The target is a bacterial two-component system response regulator: MTGWVLIVDDEEMIRENLKAYLEDEGLGVVAFESATHALFWLQAGVSCPVCIMDMRLPDMDGNTAIRALHELYPEMKFLIHTGSSSYSLPEDLRTMGLDDSRVYRKPLEDMGPLAAAVRALADPQEARL

The starting nanobody, numbered sequentially along its chain: QVQLVESGGGLVQPGGSLRLSCAASGFTSSIAMMSWVRQAPGEGFEWVSSILKSGLILDGDSAKGRFTTSRDDAKNTLYLQMSNLQPEDTGVYYCATLRRIRPNFLPMSWGQGTQVTVSS

Here is the predicted structure of the unmutated complex.
Amino acid sequence: MTGWVLIVDDEEMIRENLKAYLEDEGLGVVAFESATHALFWLQAGVSCPVCIMDMRLPDMDGNTAIRALHELYPEMKFLIHTGSSSYSLPEDLRTMGLDDSRVYRKPLEDMGPLAAAVRALADPQEARL
Amino acid sequence: QVQLVESGGGLVQPGGSLRLSCAASGFTSSIAMMSWVRQAPGEGFEWVSSILKSGLILDGDSAKGRFTTSRDDAKNTLYLQMSNLQPEDTGVYYCATLRRIRPNFLPMSWGQGTQVTVSS
Repeated sequence: MTGWVLIVDDEEMIRENLKAYLEDEGLGVVAFESATHALFWLQAGVSCPVCIMDMRLPDMDGNTAIRALHELYPEMKFLIHTGSSSYSLPEDLRTMGLDDSRVYRKPLEDMGPLAAAVRALADPQEARL
Repeated sequence: QVQLVESGGGLVQPGGSLRLSCAASGFTSSIAMMSWVRQAPGEGFEWVSSILKSGLILDGDSAKGRFTTSRDDAKNTLYLQMSNLQPEDTGVYYCATLRRIRPNFLPMSWGQGTQVTVSS
């Protein structure tokens, strides 16, 4: 897999635990506490094919962050990791290709399905093999 | 190429206001995002705000509640309206662009900066 998995989540324990799990799965991971820090870092031109986005962030809601990242990086794929039991995908995010299978609700007792989704989105060709 | 020229900086007293401008010229159709970035004396760069081609505005912590970012598309000009300025807002304010020629992003373009000094 080329490029980095981008995690945006303001809760340190969740952010670090998810990063550690994905790194143990052999994935390169960068993680930020806010969407704006992630956007600034990405301006250096580093490839992040997959982003795991928390919906409630200190600087902007996760839907707004996804819209910004999609405009700048149209090939970036998104997975949502949210503590909200009532979260529903906005219609424009569905038009971008997200569906309910991309939404993972906190807490995750098993991170295996999330890691598999990351791999499938990051390299669809390799995932089929 | 894109050329960026900032203006509107100056000396103000605490609580004062300034409006910064950044005029873009050249191959402006390649601009994907325009940003304000500042640097205080002896400090690193701090991102202030950005506006995307779509008009979506993203504010950094320093901008929330005090600074307003806007753009005049006809003039290819980015603005930063700063209010309630404090001494910690002192620094050089740069305009920077992220540019795209599909499928690639180009290196960022930066202006030369405009000085903002907040002092009694």

All structures and binding effects here are model predictions, and experiments might show something different.

## Candidate 1: S54E/F105W

The binder's Ser54, in CDR2, hydrogen-bonds to target Glu71, while Phe105, in CDR3, rests against target Leu72 and Tyr73. The swaps are predicted to destabilize the complex severely, leaving no reliable pose. A carboxylate facing Glu71 could be repelled, though the larger indole may also be responsible.

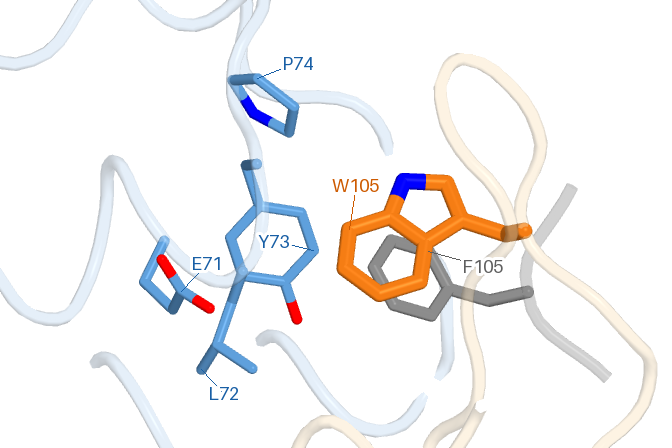
F105W near target Glu71, Leu72, Tyr73 and Pro74, with the old side chain gray, the new one orange and the target blue. Here and below, any dashes link polar atoms that lie close in one sampled model; the text goes by what most predictions agree on, which may be fewer bonds.

## Candidate 2: K53Y/L58V

In CDR2, Lys53 makes a backbone hydrogen bond to target Glu71, and Leu58 touches target Met60 and Ala68. This candidate is far inferior by the score and cannot be placed with confidence. Valine may fall short of that nonpolar patch, and tyrosine removes a positive charge near the glutamate.

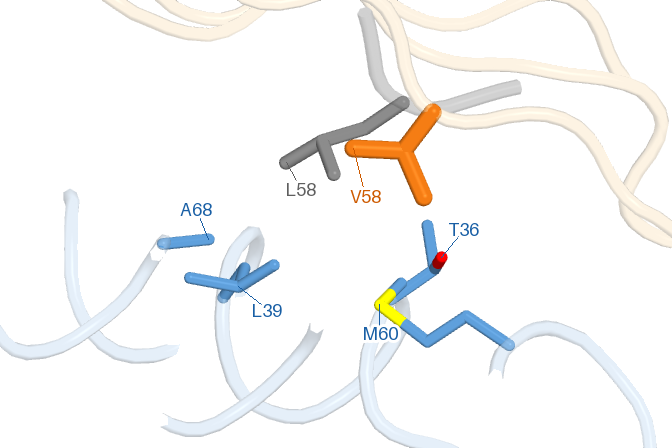
L58V with target Thr36, Leu39, Met60 and Ala68.

## Candidate 3: L58Y/L98P

Leu58 again starts against target Met60 and Ala68, while Leu98, in CDR3, only grazes target Gln43, Leu72 and Tyr73. The pair is computed to be highly unfavorable, and the pose is uncertain. Position 58 may need leucine's shape, or proline may distort the base of CDR3.

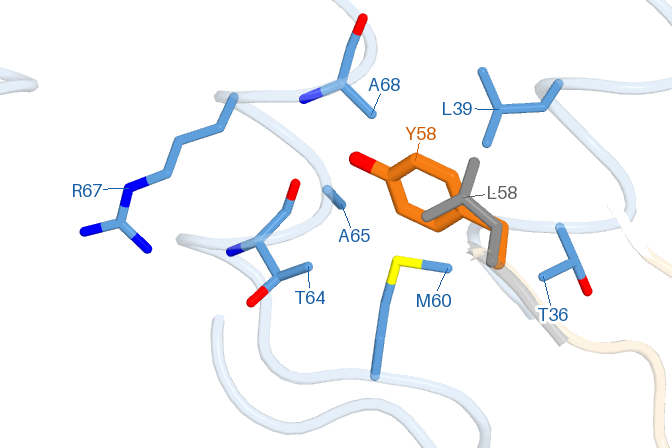
L58Y laid onto the parent's pose, near target Thr36, Met60 and Ala68.

## Candidate 4: S54K/M108N

These swaps replace Ser54, bonded to target Glu71, and CDR3's Met108, which leans on target Gln43. The result is inferior by the score, with no dependable pose. Lysine complements Glu71 in charge but may be too long to reproduce serine's close hydrogen bond; asparagine's share is unknown.

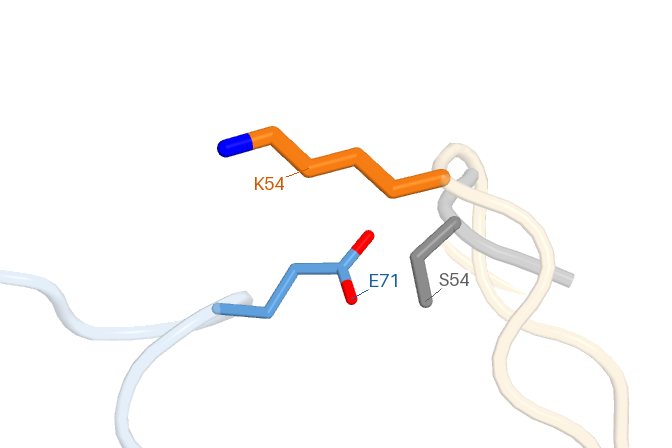
S54K beside target Glu71.

## Candidate 5: L52F/S54T

CDR2's Leu52 lies across target Ala68, Glu71 and Leu72, close to where Ser54 holds Glu71. Predicted stability is essentially unchanged, so the starting design remains the parent. Phe52 covers the same three residues, and Thr54 keeps a hydrogen bond to Glu71, presumably through its hydroxyl. The binder shifts, gaining some nonpolar contacts while losing others, along with the backbone bonds from positions 53 and 54.

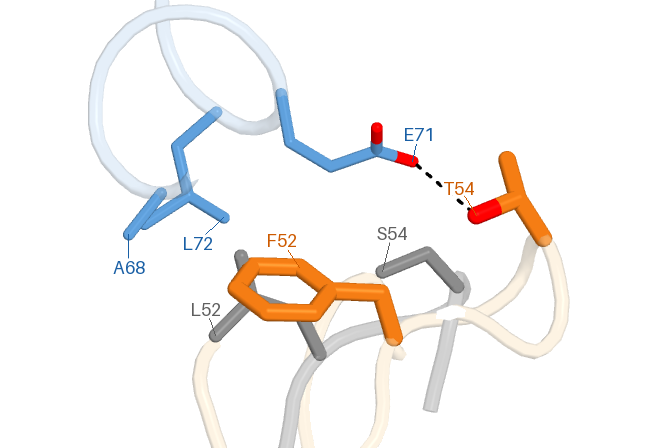
L52F/S54T against target Ala68, Glu71 and Leu72.

## Candidate 6: P103R/M108P

Within CDR3, Pro103 has no lasting partner and Met108 touches target Gln43. The combination is computed to be about neutral and is not kept. Arg103 forms a salt bridge with target Glu75, but Pro108 loses its contact, so a gain and a loss may cancel.

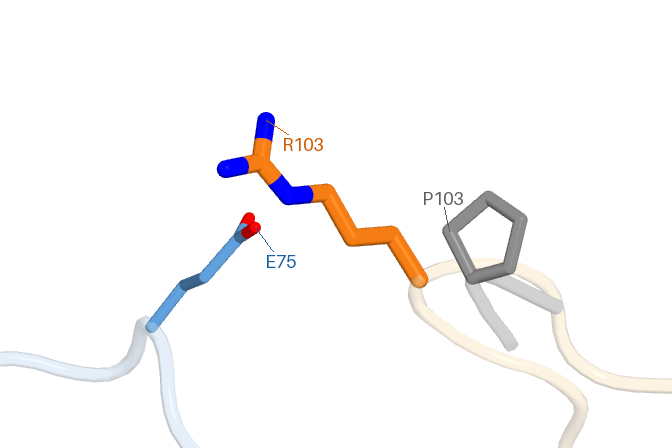
P103R beside target Glu75.

## Candidate 7: S54N/L56I

Ser54 bonds to target Glu71, and Leu56 lies along the same target helix at Thr64, Arg67 and Ala68. A large destabilization is predicted, with no convincing pose. Both swaps look mild, but a longer polar group or a branch nearer the backbone could spoil a close fit between CDR2 and the helix.

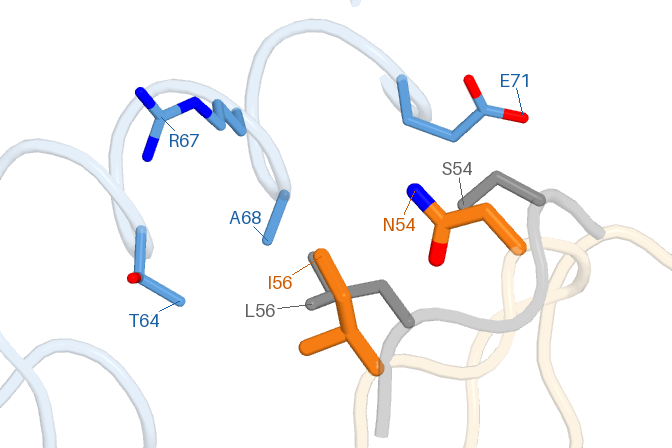
L56I/S54N along target Thr64, Arg67, Ala68 and Glu71.

## Candidate 8: M33L/L98H/P103R

CDR1's Met33 contacts target Gln43 and Leu72, Leu98 merely brushes that area, and Pro103 has no steady partner. This candidate is superior by the score and becomes the parent.

Leu33 keeps methionine's contacts, His98 hydrogen-bonds to the backbone of Gln43, and Arg103 again pairs with target Glu75. The pose shifts: binder Ser35 and Ser50 now bond to Gln43, while Leu58 leaves target Met60 and Ala68. The added polar links plausibly help, though no swap can be credited alone.

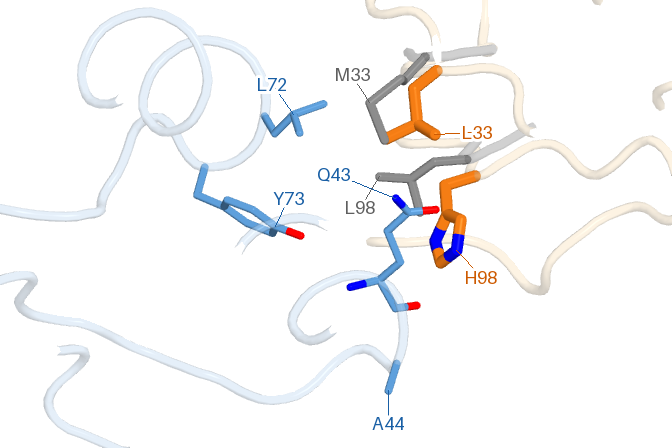
L98H/M33L near target Gln43, Ala44, Leu72 and Tyr73.

## Candidate 9: A32D/K53N

Ala32, in CDR1, just reaches target Leu72, and Lys53 has a backbone bond to target Glu71. The computed effect is strongly unfavorable, and no pose is trustworthy. Adding an acid and removing a base probably suits neither the nonpolar leucine nor the glutamate.

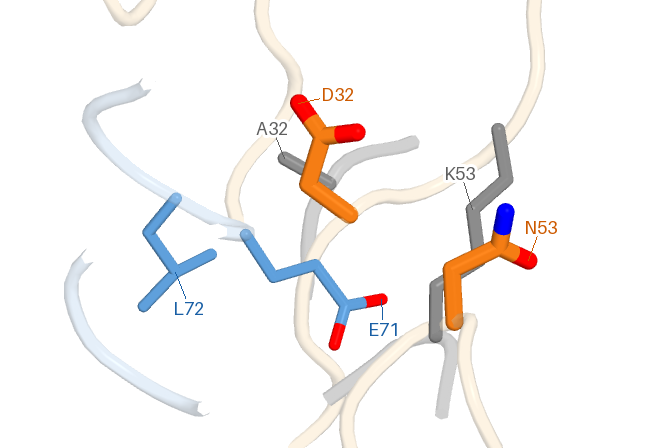
K53N/A32D near target Glu71 and Leu72.

## Candidate 10: L56F/R103K

In this parent, Leu56 touches target Thr64 and Ala68, and Arg103 pairs with target Glu75. By the score the candidate is much inferior, and its placement is unresolved. Lysine preserves the charge, so the cause may be the lost guanidinium geometry or an aromatic ring that fits the helix poorly.

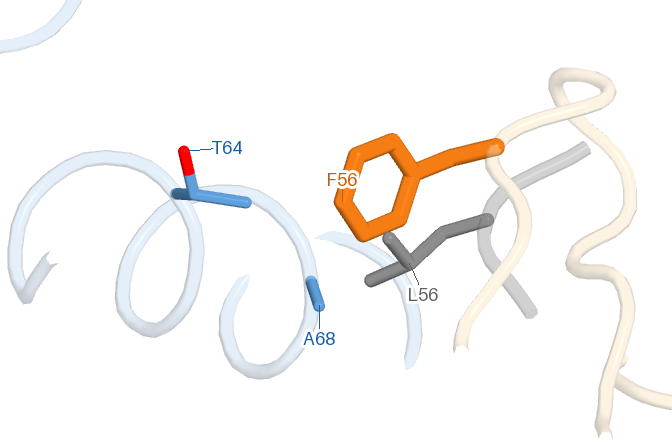
L56F against target Thr64 and Ala68.

## Candidate 11: L58T/H98W

Leu58 now sits against target Leu39 and Phe40, and His98 bonds to the backbone of target Gln43. These swaps are predicted to destabilize the complex greatly, yielding no credible pose. Threonine offers less nonpolar surface, and tryptophan may be too large to bond as histidine does.

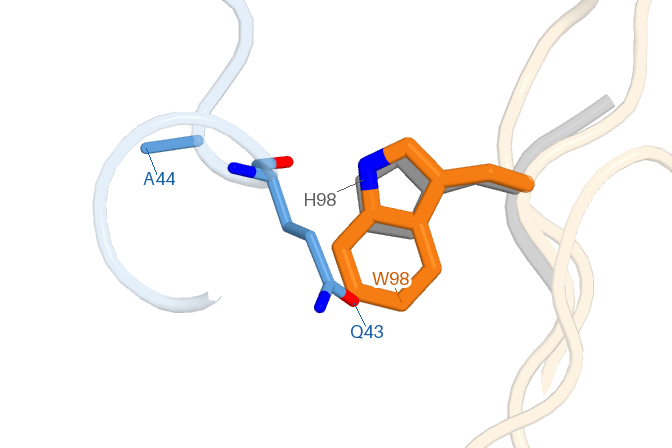
H98W laid onto the parent's pose, beside target Gln43 and Ala44.

## Candidate 12: L52R/S54Y/H98L

Leu52 covers target Ala68, Glu71 and Leu72, Ser54 bonds to Glu71, and His98 bonds to target Gln43. Together the swaps are computed to be very unfavorable, with the pose in doubt. Leu98 cannot make histidine's side-chain bond, but the starting design docked with it, so suspicion falls more on charge and bulk in CDR2.

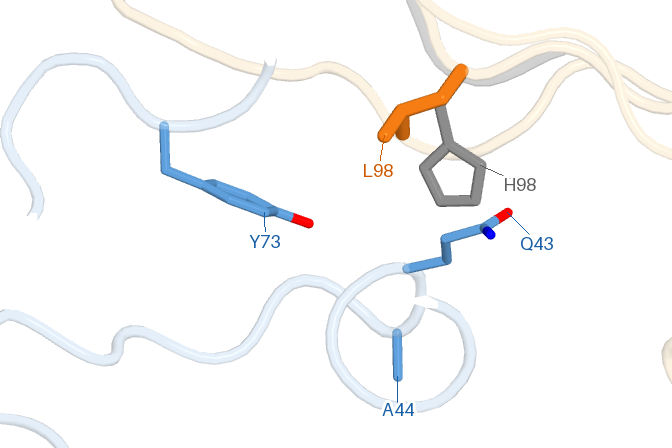
H98L laid onto the parent's pose, near target Gln43, Ala44 and Tyr73.

## Candidate 13: S35E/S50L

Ser35 in CDR1 and Ser50 in CDR2 each hydrogen-bond to target Gln43. The candidate comes out inferior by the score and lacks a settled pose. Both replacements are larger, and leucine has no polar group, so they may crowd the glutamine while undoing its bonds.

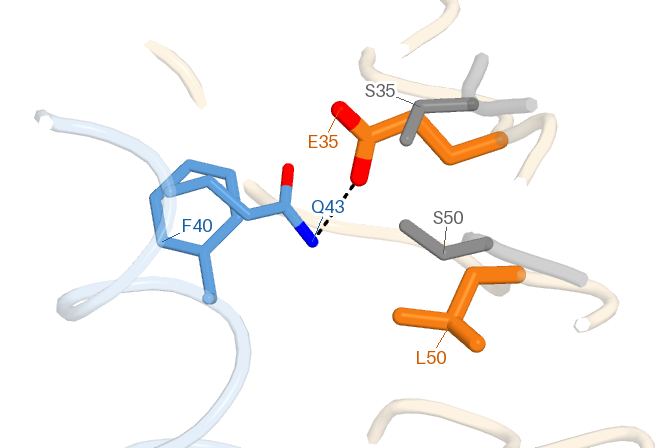
S50L/S35E near target Phe40 and Gln43.

## Candidate 14: S35M/S54V

Here the two serines bond to target Gln43 and Glu71, respectively. The prediction is a much less stable complex of uncertain geometry. Both hydroxyls disappear, and because valine resembles the tolerated threonine in shape, the hydroxyl at 54 may matter, although Met35 confounds the comparison.

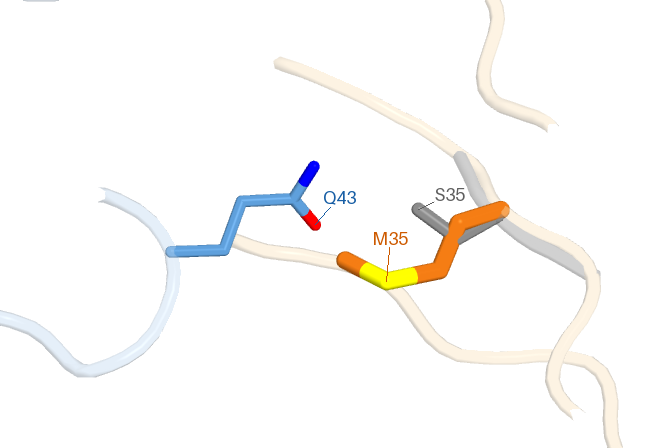
S35M laid onto the parent's pose, beside target Gln43.

## Candidate 15: L52M/S54D/R100P

Leu52 and Ser54 both meet target Glu71, while CDR3's Arg100 bonds to the backbone of Glu71 and Leu72 and touches target Pro74. This set is far inferior by the score, and no clear pose emerges. Aspartate may repel Glu71, and proline cannot donate arginine's hydrogen bonds.

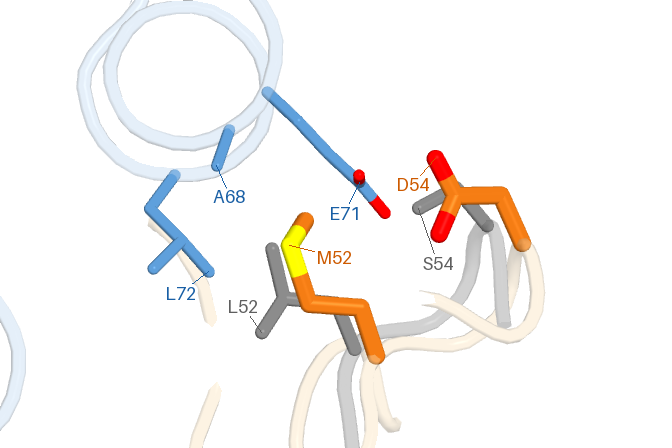
L52M/S54D laid onto the parent's pose, against target Ala68, Glu71 and Leu72.

## Candidate 16: S30N/P107S

Neither Ser30 in CDR1 nor Pro107 in CDR3 makes a persistent target contact. Swapping them is predicted to stabilize the complex greatly, and this becomes the parent.

The new side chains make no steady contact either, so direct interactions do not explain the gain. The pose shifts, bringing binder Ser35 and Val37 against target Phe40 and moving Trp47 from Phe40 to target Thr36, while Leu33 and Ser35 release target Gln43. Removing proline might let CDR3 settle differently.

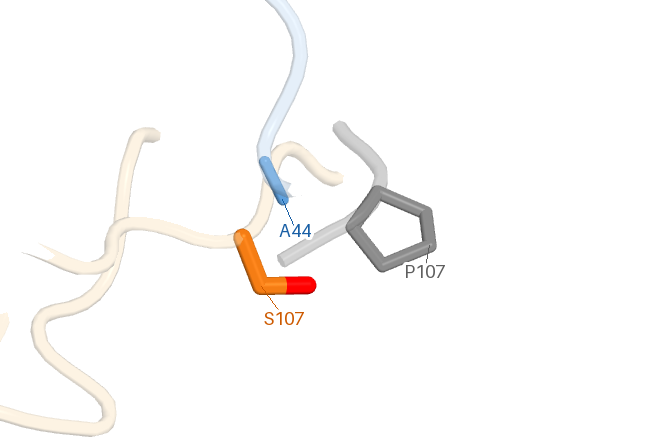
P107S near target Ala44, with the earlier binder laid onto the candidate's pose.

## Candidate 17: F105V/M108V

Phe105 now contacts target Ala44, and Met108 lies against target Phe40 and Trp41. The two swaps are computed to be favorable and are kept.

Val105 retains Ala44, and Val108 touches Phe40 and target Gln43. Binder Leu106 gains a backbone-to-backbone bond with Ala44, His98 moves its bond from the backbone of Phe40 to that of target Leu39, and Trp110 loses Trp41. The smaller side chains may let CDR3 approach more closely.

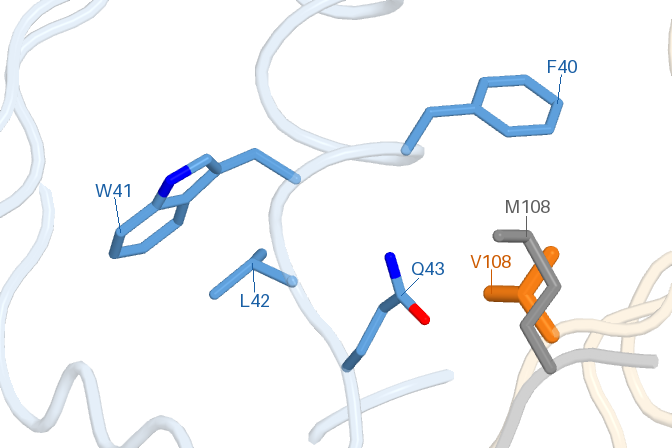
M108V beside target Phe40, Trp41, Leu42 and Gln43.

## What the predictions favor

The best design is candidate 17, which carries S30N/M33L/L98H/P103R/F105V/P107S/M108V, has a confidently modelled interface and is far superior to the start by the score: QVQLVESGGGLVQPGGSLRLSCAASGFTSNIALMSWVRQAPGEGFEWVSSILKSGLILDGDSAKGRFTTSRDDAKNTLYLQMSNLQPEDTGVYYCATHRRIRRNVLSVSWGQGTQVTVSS

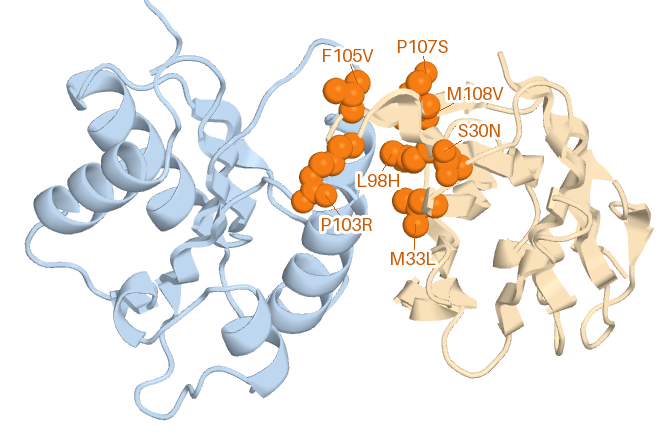
The final complex, with the target pale blue, the binder pale orange and side chains that differ from the start as orange spheres.

The predictions favor nonpolar cover for target Met60, Ala68 and Leu72, supplied by binder leucines 33, 52, 56, 58 and 106 and framework Trp47. Phenylalanine also appears tolerated at 52. Target Glu71 is best met by a small hydroxyl side chain at 54, with Arg100 bonding to the backbone of Glu71 and Leu72 and Arg103 pairing with target Glu75.

Around target Phe40 and Ala44, the favored arrangement has compact valines at 105 and 108, Ala96 and Trp110 against the phenyl ring, and His98 and Leu106 bonding to the target backbone. Asn30 with Ser107 is favored too, apparently indirectly.

The patterns to avoid are charged, bulky or hydroxyl-free residues at 54, replacing Lys53, Leu56 or Leu58, enlarging Ser35 or Ser50, and proline at 98 or 100. Each was tested only alongside other swaps, so these cautions are inferences about individual positions.